Side-chain replacements in a minibinder against a DUF6966 protein

The starting design is a helical minibinder of 65 residues, set against a DUF6966 domain-containing protein from Pseudomonadota. The target sequence may represent just one domain of that protein. Every structure and every effect on binding described here comes from computer prediction, not from measurement.

Target sequence: MGPKTAELIDVLEELAILLESDGDNHWSRWMRKAKTLLQASDYSGITYLRSAYGGMGSFNDLVLGQSSEGGVFFWKPGYKELNDRLDGLRNKAAQLGAQIQRSQAE

Starting binder sequence: NQDDARVKEFFRALEKAQKDGLSAEILLRVLKRQLDKMKKSGSPGPKLFEKLMKAFAKKLKKKLN

Backbone model:
């Protein structure tokens, strides 16, 4: 396992935990599936991860910290830090995924 | 009414997030998702939402330029 793949596995774990902390089980399961594939040296996990990064409505559009109780929208406490951390992890996972995919094509 | 009040509270929340430094692109995504939810649920009050959405989106596009 190369150092970029090991780093990506760690980033995906952090992403999954962050997403679960806000109750986003859809994207958390996506990240954990990609992580599990990579832990098994199955590099289809890179293609699977990268399929989350797309146009409107994709993982790139995700905003955490939203709440709607009784039809009333409000931000959860700490929503700014939550989204700042999401942005960092999301960008790092995308960068590592692209780098690994390029190294496989070479 | 209650639907109008909920719409106004939503846009107050978007203004708060703008002041707190969330990017205009993120705020537009939250706005679009809320519009899609209203269309799906058949929620009443689309005219006020569209009015406030248009004003808010115009404000965000000015900042992007």
């Amino acid at each position: 396992m190369g150092p970029k793949t090991a780093e990506l596995i760690d980033v995906l774990e952090e992403l999954a935990i962050l997403l679960e902390s806000d109750g986003d089980n859809h994207w958390s399961r996506w990240m954990r599936k990609a992580k599990t594939l990579l832990q098994a040296s199955d590099y289809s996990g890179i293609t699977y991860l990268r399929s989350a990064y797309g146009g409107m409505g994709s993982f790139n559009d995700l905003v955490l910290g939203q709440s709607s109780e009784g039809g009333v929208f409000f931000w959860k406490p700490g929503y700014k830090e939550l989204n700042d951390r999401l942005d960092g992890l999301r960008n790092k996972a995308a960068q590592l995924g692209a780098q690994i995919q390029r190294s496989q094509a070479e | 009414n209650q639907d109008d009040a909920r719409v106004k509270e939503f846009f107050r929340a978007l203004e708060k997030a703008q002041k707190d430094g969330l990017s205009a692109e993120i705020l537009l995504r939250v706005l679009k998702r809320q519009l899609d939810k209203m269309k799906k649920s058949g929620s009443p009050g689309p005219k006020l939402f569209e009015k406030l959405m248009k004003a808010f989106a115009k404000k965000l596009k000015k900042k992007l330029n």

The binder meets the target with its first two helices and the loop between them. On helix 1, F10 and A13 lie against target F73, and A17 against target W75 and Y79. Hydrogen bonds join binder R6 to the backbone of target G70, the backbone of binder A13 to target W75, and binder D20 to target Y79. In the binder's loop, L22 rests against target W75, Y79 and K80.

On helix 2, I26 meets target V63, V30 sits among target V63, Q66, F73 and W75, and K32 touches target M56. Binder R29 lies along target D61 and hydrogen-bonds to the backbone of target N60, with the positive charge of target R90 nearby.

Each variant is built on the parent, meaning the best design so far, and is compared with it. Replacements are always in the binder.

1. L14->Q, in helix 1, makes the design more likely to bind, by the model. The leucine only grazes target W75, whereas the glutamine lies against both F73 and W75 and hydrogen-bonds to W75. Elsewhere, binder A13 loses its backbone bond to W75, and binder L22 its contact with target K80. Glutamine probably suits this spot because its methylene groups can rest on aromatic rings while its amide offers a polar partner. Q14 is carried forward.

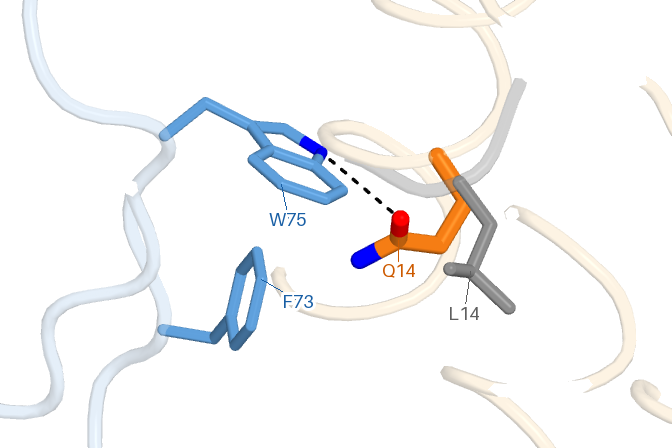
L14->Q beside target F73 and W75, with the old side chain in gray, the new one in orange and the target's residues in blue. Throughout, dashed lines are the polar contacts of just the one model drawn; only those that persist from model to model count as bonds in the text.

2. With E9->N, also in helix 1, the variant scores above the parent. The glutamate has no lasting contact with the target, but the asparagine hydrogen-bonds to the backbone of target F73. Binder R6 also bonds to the backbone of target G70 in this model. A short amide, able to donate as well as accept a hydrogen bond, seems well matched to the exposed main chain of this target loop. N9 is kept.

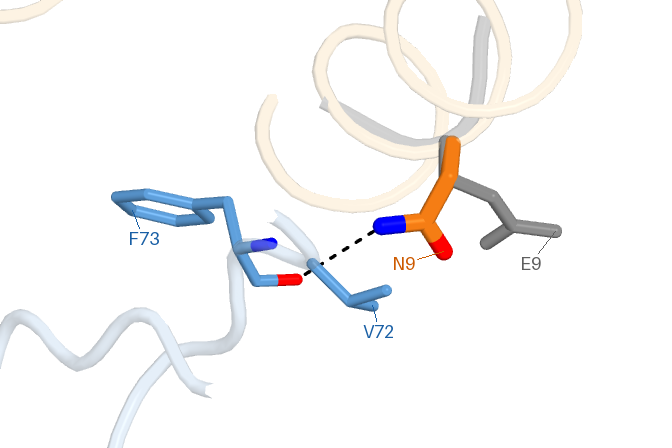
E9->N, shown with target V72 and F73.

3. L22->F, in the loop after helix 1, gives a design that the model finds more likely to bind. The leucine touches target W75 and Y79; the phenylalanine keeps both and extends to K80 and N83. The backbone of binder D20 gains a bond to K80, while the hydrogen bonds from binder R6, D20 and R29 to target G70, Y79 and N60, respectively, disappear. The broader nonpolar surface of the ring apparently outweighs those losses. This variant becomes the parent.

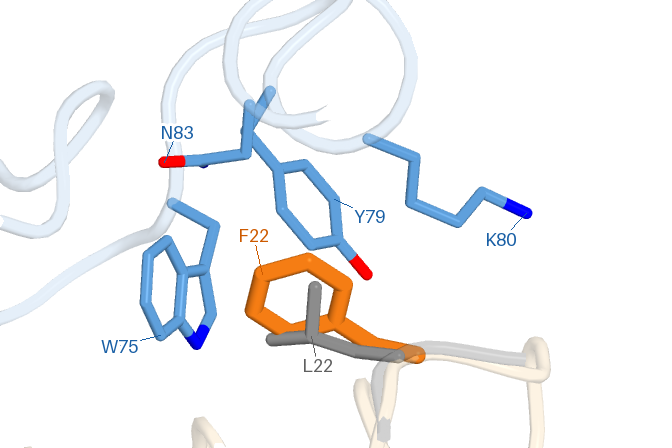
L22->F among target W75, Y79, K80 and N83.

4. The combination I26->K/R29->K/N65->Q scores far below the parent. On helix 2, K26 retains the isoleucine's contact with target V63 but brings a positive charge near target R90. K29 only brushes target D61, which the arginine lay against. Position 65, at the binder's C-terminus, has no regular contact in either form. Helix 1 gains some contacts but loses the N9 and Q14 hydrogen bonds and the contact of F10 with target F73. This variant alone cannot assign blame among the replacements, and none is kept.

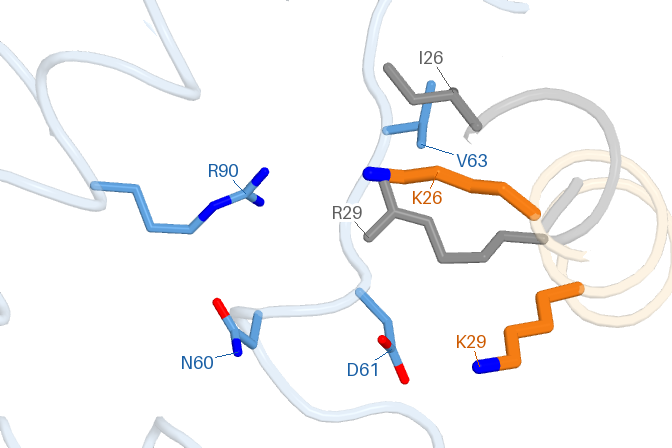
R29->K and I26->K, with target N60, D61, V63 and R90.

5. R6->Y/A13->I/V30->A leaves the design far less likely to bind, by the model. In the parent, R6 touches target G71, A13 touches F73, and V30 sits against V63, Q66 and W75. The variant cannot be placed reliably on the target, so there are no new contacts to read. Crowding at position 13 or a gap at position 30 is conceivable, but the effects are not separated here. The parent stands.

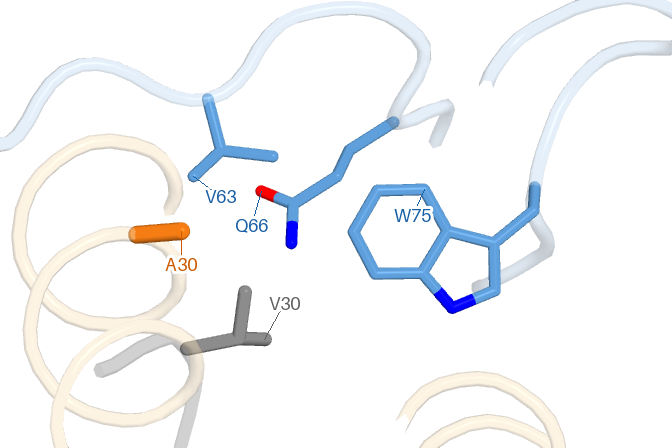
V30->A, with target V63, Q66 and W75.

6. Made by itself, I26->K scores far below the parent. The lysine still touches target V63, but its charge sits near target R90 and the binder settles in a different position. Some contacts appear, yet binder N9 loses its bond to target F73 and binder Q14 lets go of target W75. Repulsion from R90 in this arrangement is a plausible cause, and this replacement could by itself account for the outcome of variant 4. The parent is unchanged.

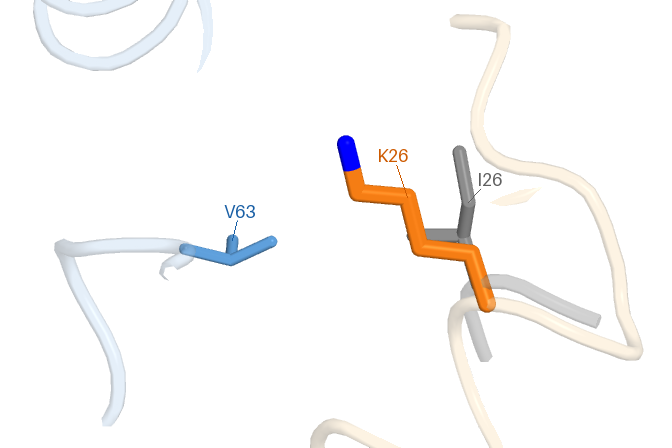
I26->K beside target V63, with the old binder overlaid on the new pose.

7. After N9->V, the design is far less likely to bind, by the model, and no trustworthy pose emerges. The valine side chain cannot reproduce the asparagine's hydrogen bond to the backbone of target F73. Together with variant 2, this suggests that position 9 benefits from a polar group of the right length and kind. N9 stays.

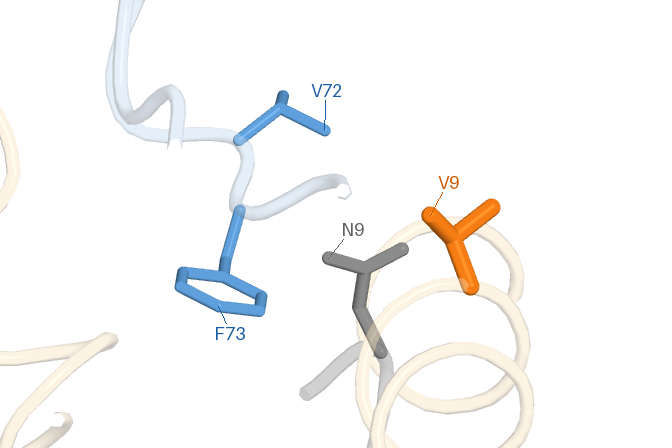
N9->V, shown with target V72 and F73.

8. G21->D, in the loop before binder F22, drops the score far below the parent's. The glycine makes only glancing contact with target K80, and the aspartate forms no persistent contact despite its opposite charge. The binder moves, and its V30 parts from target Q66. Glycine can adopt backbone angles that are costly for other residues, so the loop may need it for its shape. The replacement is discarded.

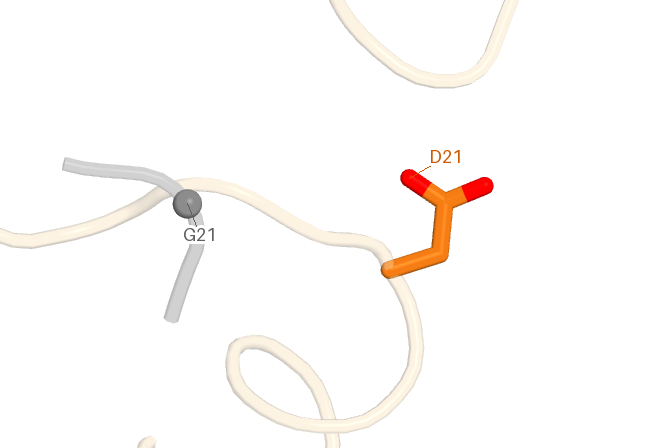
G21->D, with the old binder overlaid on the new pose and no target residue near enough to draw.

9. The model rates R33->A, in helix 2, far less likely to bind. The arginine just brushes target G57, and the alanine has no regular partner. The binder nevertheless repositions, gaining contacts through D20 and L31 while losing the N9 and Q14 hydrogen bonds and the contact between F10 and target F73. The arginine's faint contact does not explain so large an effect. R33 is retained.

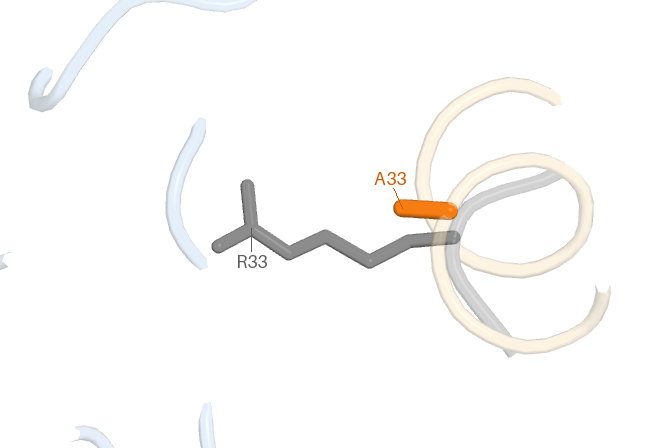
R33->A, with the old binder overlaid on the new pose and no target residue within drawing range.

10. F10->Q, in helix 1, scores below the parent. Both side chains lie against target F73, and the variant adds a hydrogen bond from binder R29 to the backbone of target D61. An aromatic ring probably makes a better partner for F73 than an amide does here. Unlike Q14, this glutamine gains no hydrogen bond to the target. F10 remains.

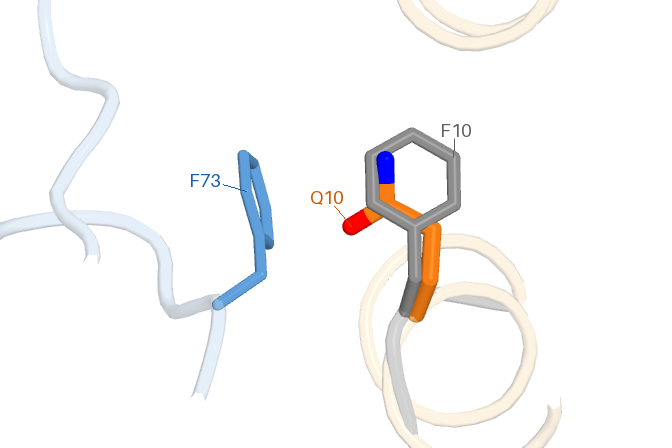
F10->Q against target F73.

11. On its own, V30->A is far less likely to bind than the parent, by the model. The valine touches target V63, Q66 and W75. The alanine keeps the first two and adds a backbone hydrogen bond to Q66, but no longer reaches W75. The binder shifts and, despite new contacts elsewhere, loses the N9 and Q14 bonds and the F10 contact. Valine's branched bulk appears to help seat the helices, and its removal may also explain variant 5. The parent keeps V30.

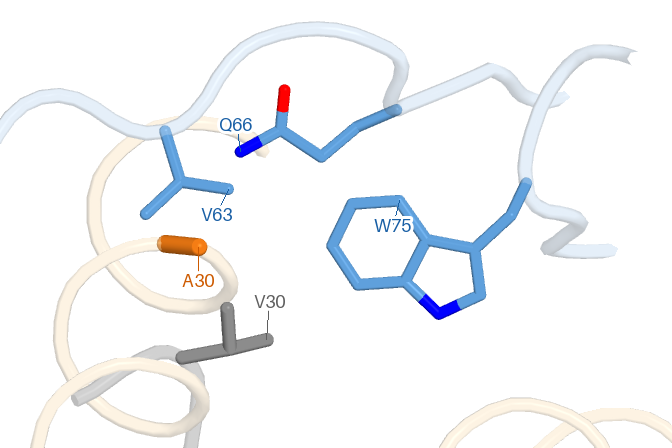
V30->A among target V63, Q66 and W75.

12. A17->G, in helix 1, scores far below the parent, and the model finds no dependable placement for it. The alanine's methyl group rests against target W75 and Y79. Glycine removes that group and also tends to destabilize helices, and either effect could be responsible. The replacement is not adopted.

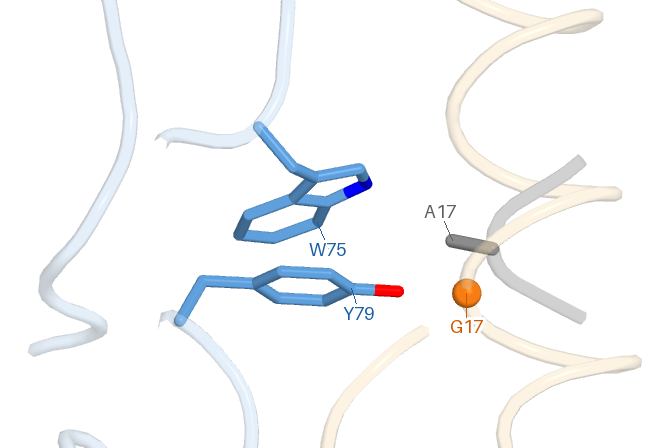
A17->G beside target W75 and Y79.

13. With R6->I, near the start of helix 1, the design becomes far less likely to bind, by the model. The arginine lies against target G71, whereas the isoleucine only skims G71 and V72. Binder A13 and D20 regain hydrogen bonds, but binder Q14 loses hold of target W75 and binder F22 leaves target K80. These distant losses may matter more than the local one, though how isoleucine causes them is unclear. The parent is retained.

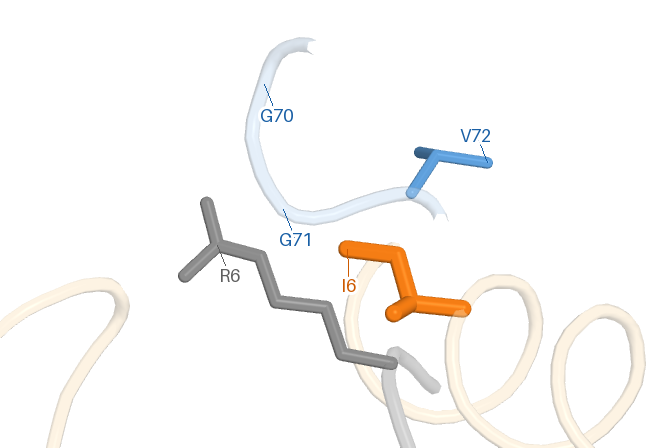
R6->I, with target G70, G71 and V72.

14. R6->F/I26->K/L52->K scores above the parent. F6 touches target G71 more lightly than the arginine does, and position 52, in helix 3, has no regular target contact before or after. K26 keeps the contact with target V63, adds N83 and forms a salt bridge with D87, while binder F22 now reaches V63 too. The same lysine fares very poorly in variants 4 and 6, where it lies near target R90. Its value therefore seems to depend on whether its tip finds the acidic neighbour or the basic one. The contacts do not show how the other replacements might steer it, and no single one can take the credit. All three are carried forward.

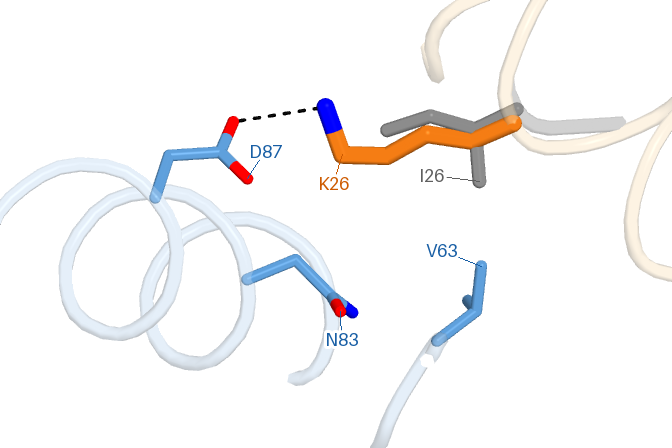
I26->K, with target V63, N83 and D87.

15. Q18->V, in helix 1, scores about level with the new parent. Neither side chain has a lasting target contact. Binder D20 gains contacts with target Y79 and K80, and binder L27 with W75, while binder Q14 loses touch with target F73. Position 18 seems to contribute little to the interface, and the parent keeps its glutamine.

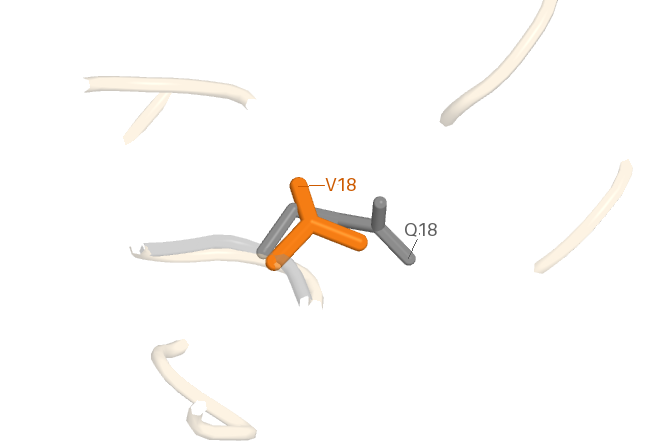
Q18->V, with no target residue close enough to be drawn.

16. By the model, F22->V is far less likely to bind. The phenylalanine spans target V63, W75, Y79, K80 and N83, but the valine reaches only Y79. A restored hydrogen bond from binder D20 to Y79 does not compensate. With variant 3, this suggests that the site rewards a large nonpolar side chain. F22 stays.

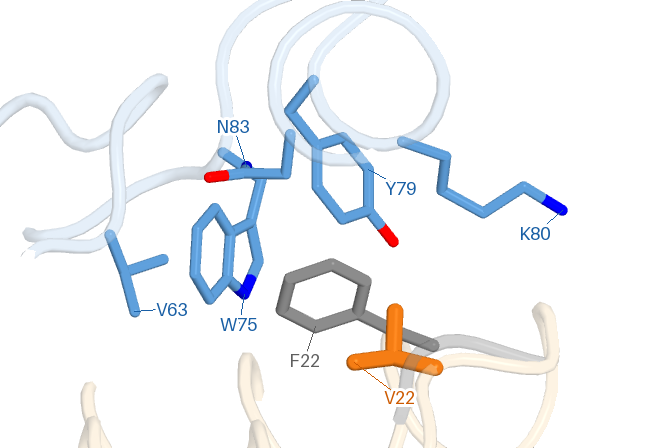
F22->V among target V63, W75, Y79, K80 and N83.

The best design overall is variant 14, which carries R6->F/E9->N/L14->Q/L22->F/I26->K/L52->K. It scores far above the starting design, and its interface is predicted with confidence.

Final binder sequence: NQDDAFVKNFFRAQEKAQKDGFSAEKLLRVLKRQLDKMKKSGSPGPKLFEKKMKAFAKKLKKKLN

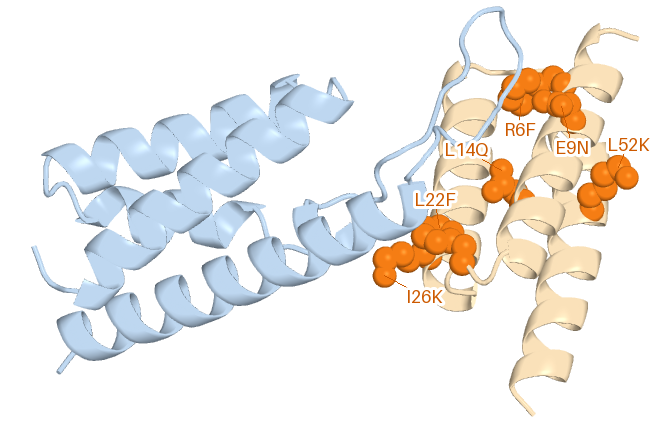
The whole final complex, with the target in pale blue, the binder in pale orange and the side chains that differ from the start as orange spheres.

The predictions favor a binder that covers target F73, W75 and Y79 and the neighbouring V63. On the binder, that means a large aromatic side chain at 22, phenylalanine at 10, alanine's methyl group at 17 and valine's branched bulk at 30. They also favor well-placed amides: asparagine at 9 for the backbone of target F73, and glutamine at 14 for target W75. Lysine at binder position 26 is favored only alongside F6 and K52, where it pairs with target D87.

The predictions argue against shrinking binder positions 17, 22 or 30, and against valine at 9, glutamine at 10 or a lysine at 26 that settles near target R90. They also disfavor isoleucine at 6, aspartate at 21 and alanine at 33, although the residues these replace make only limited contact with the target.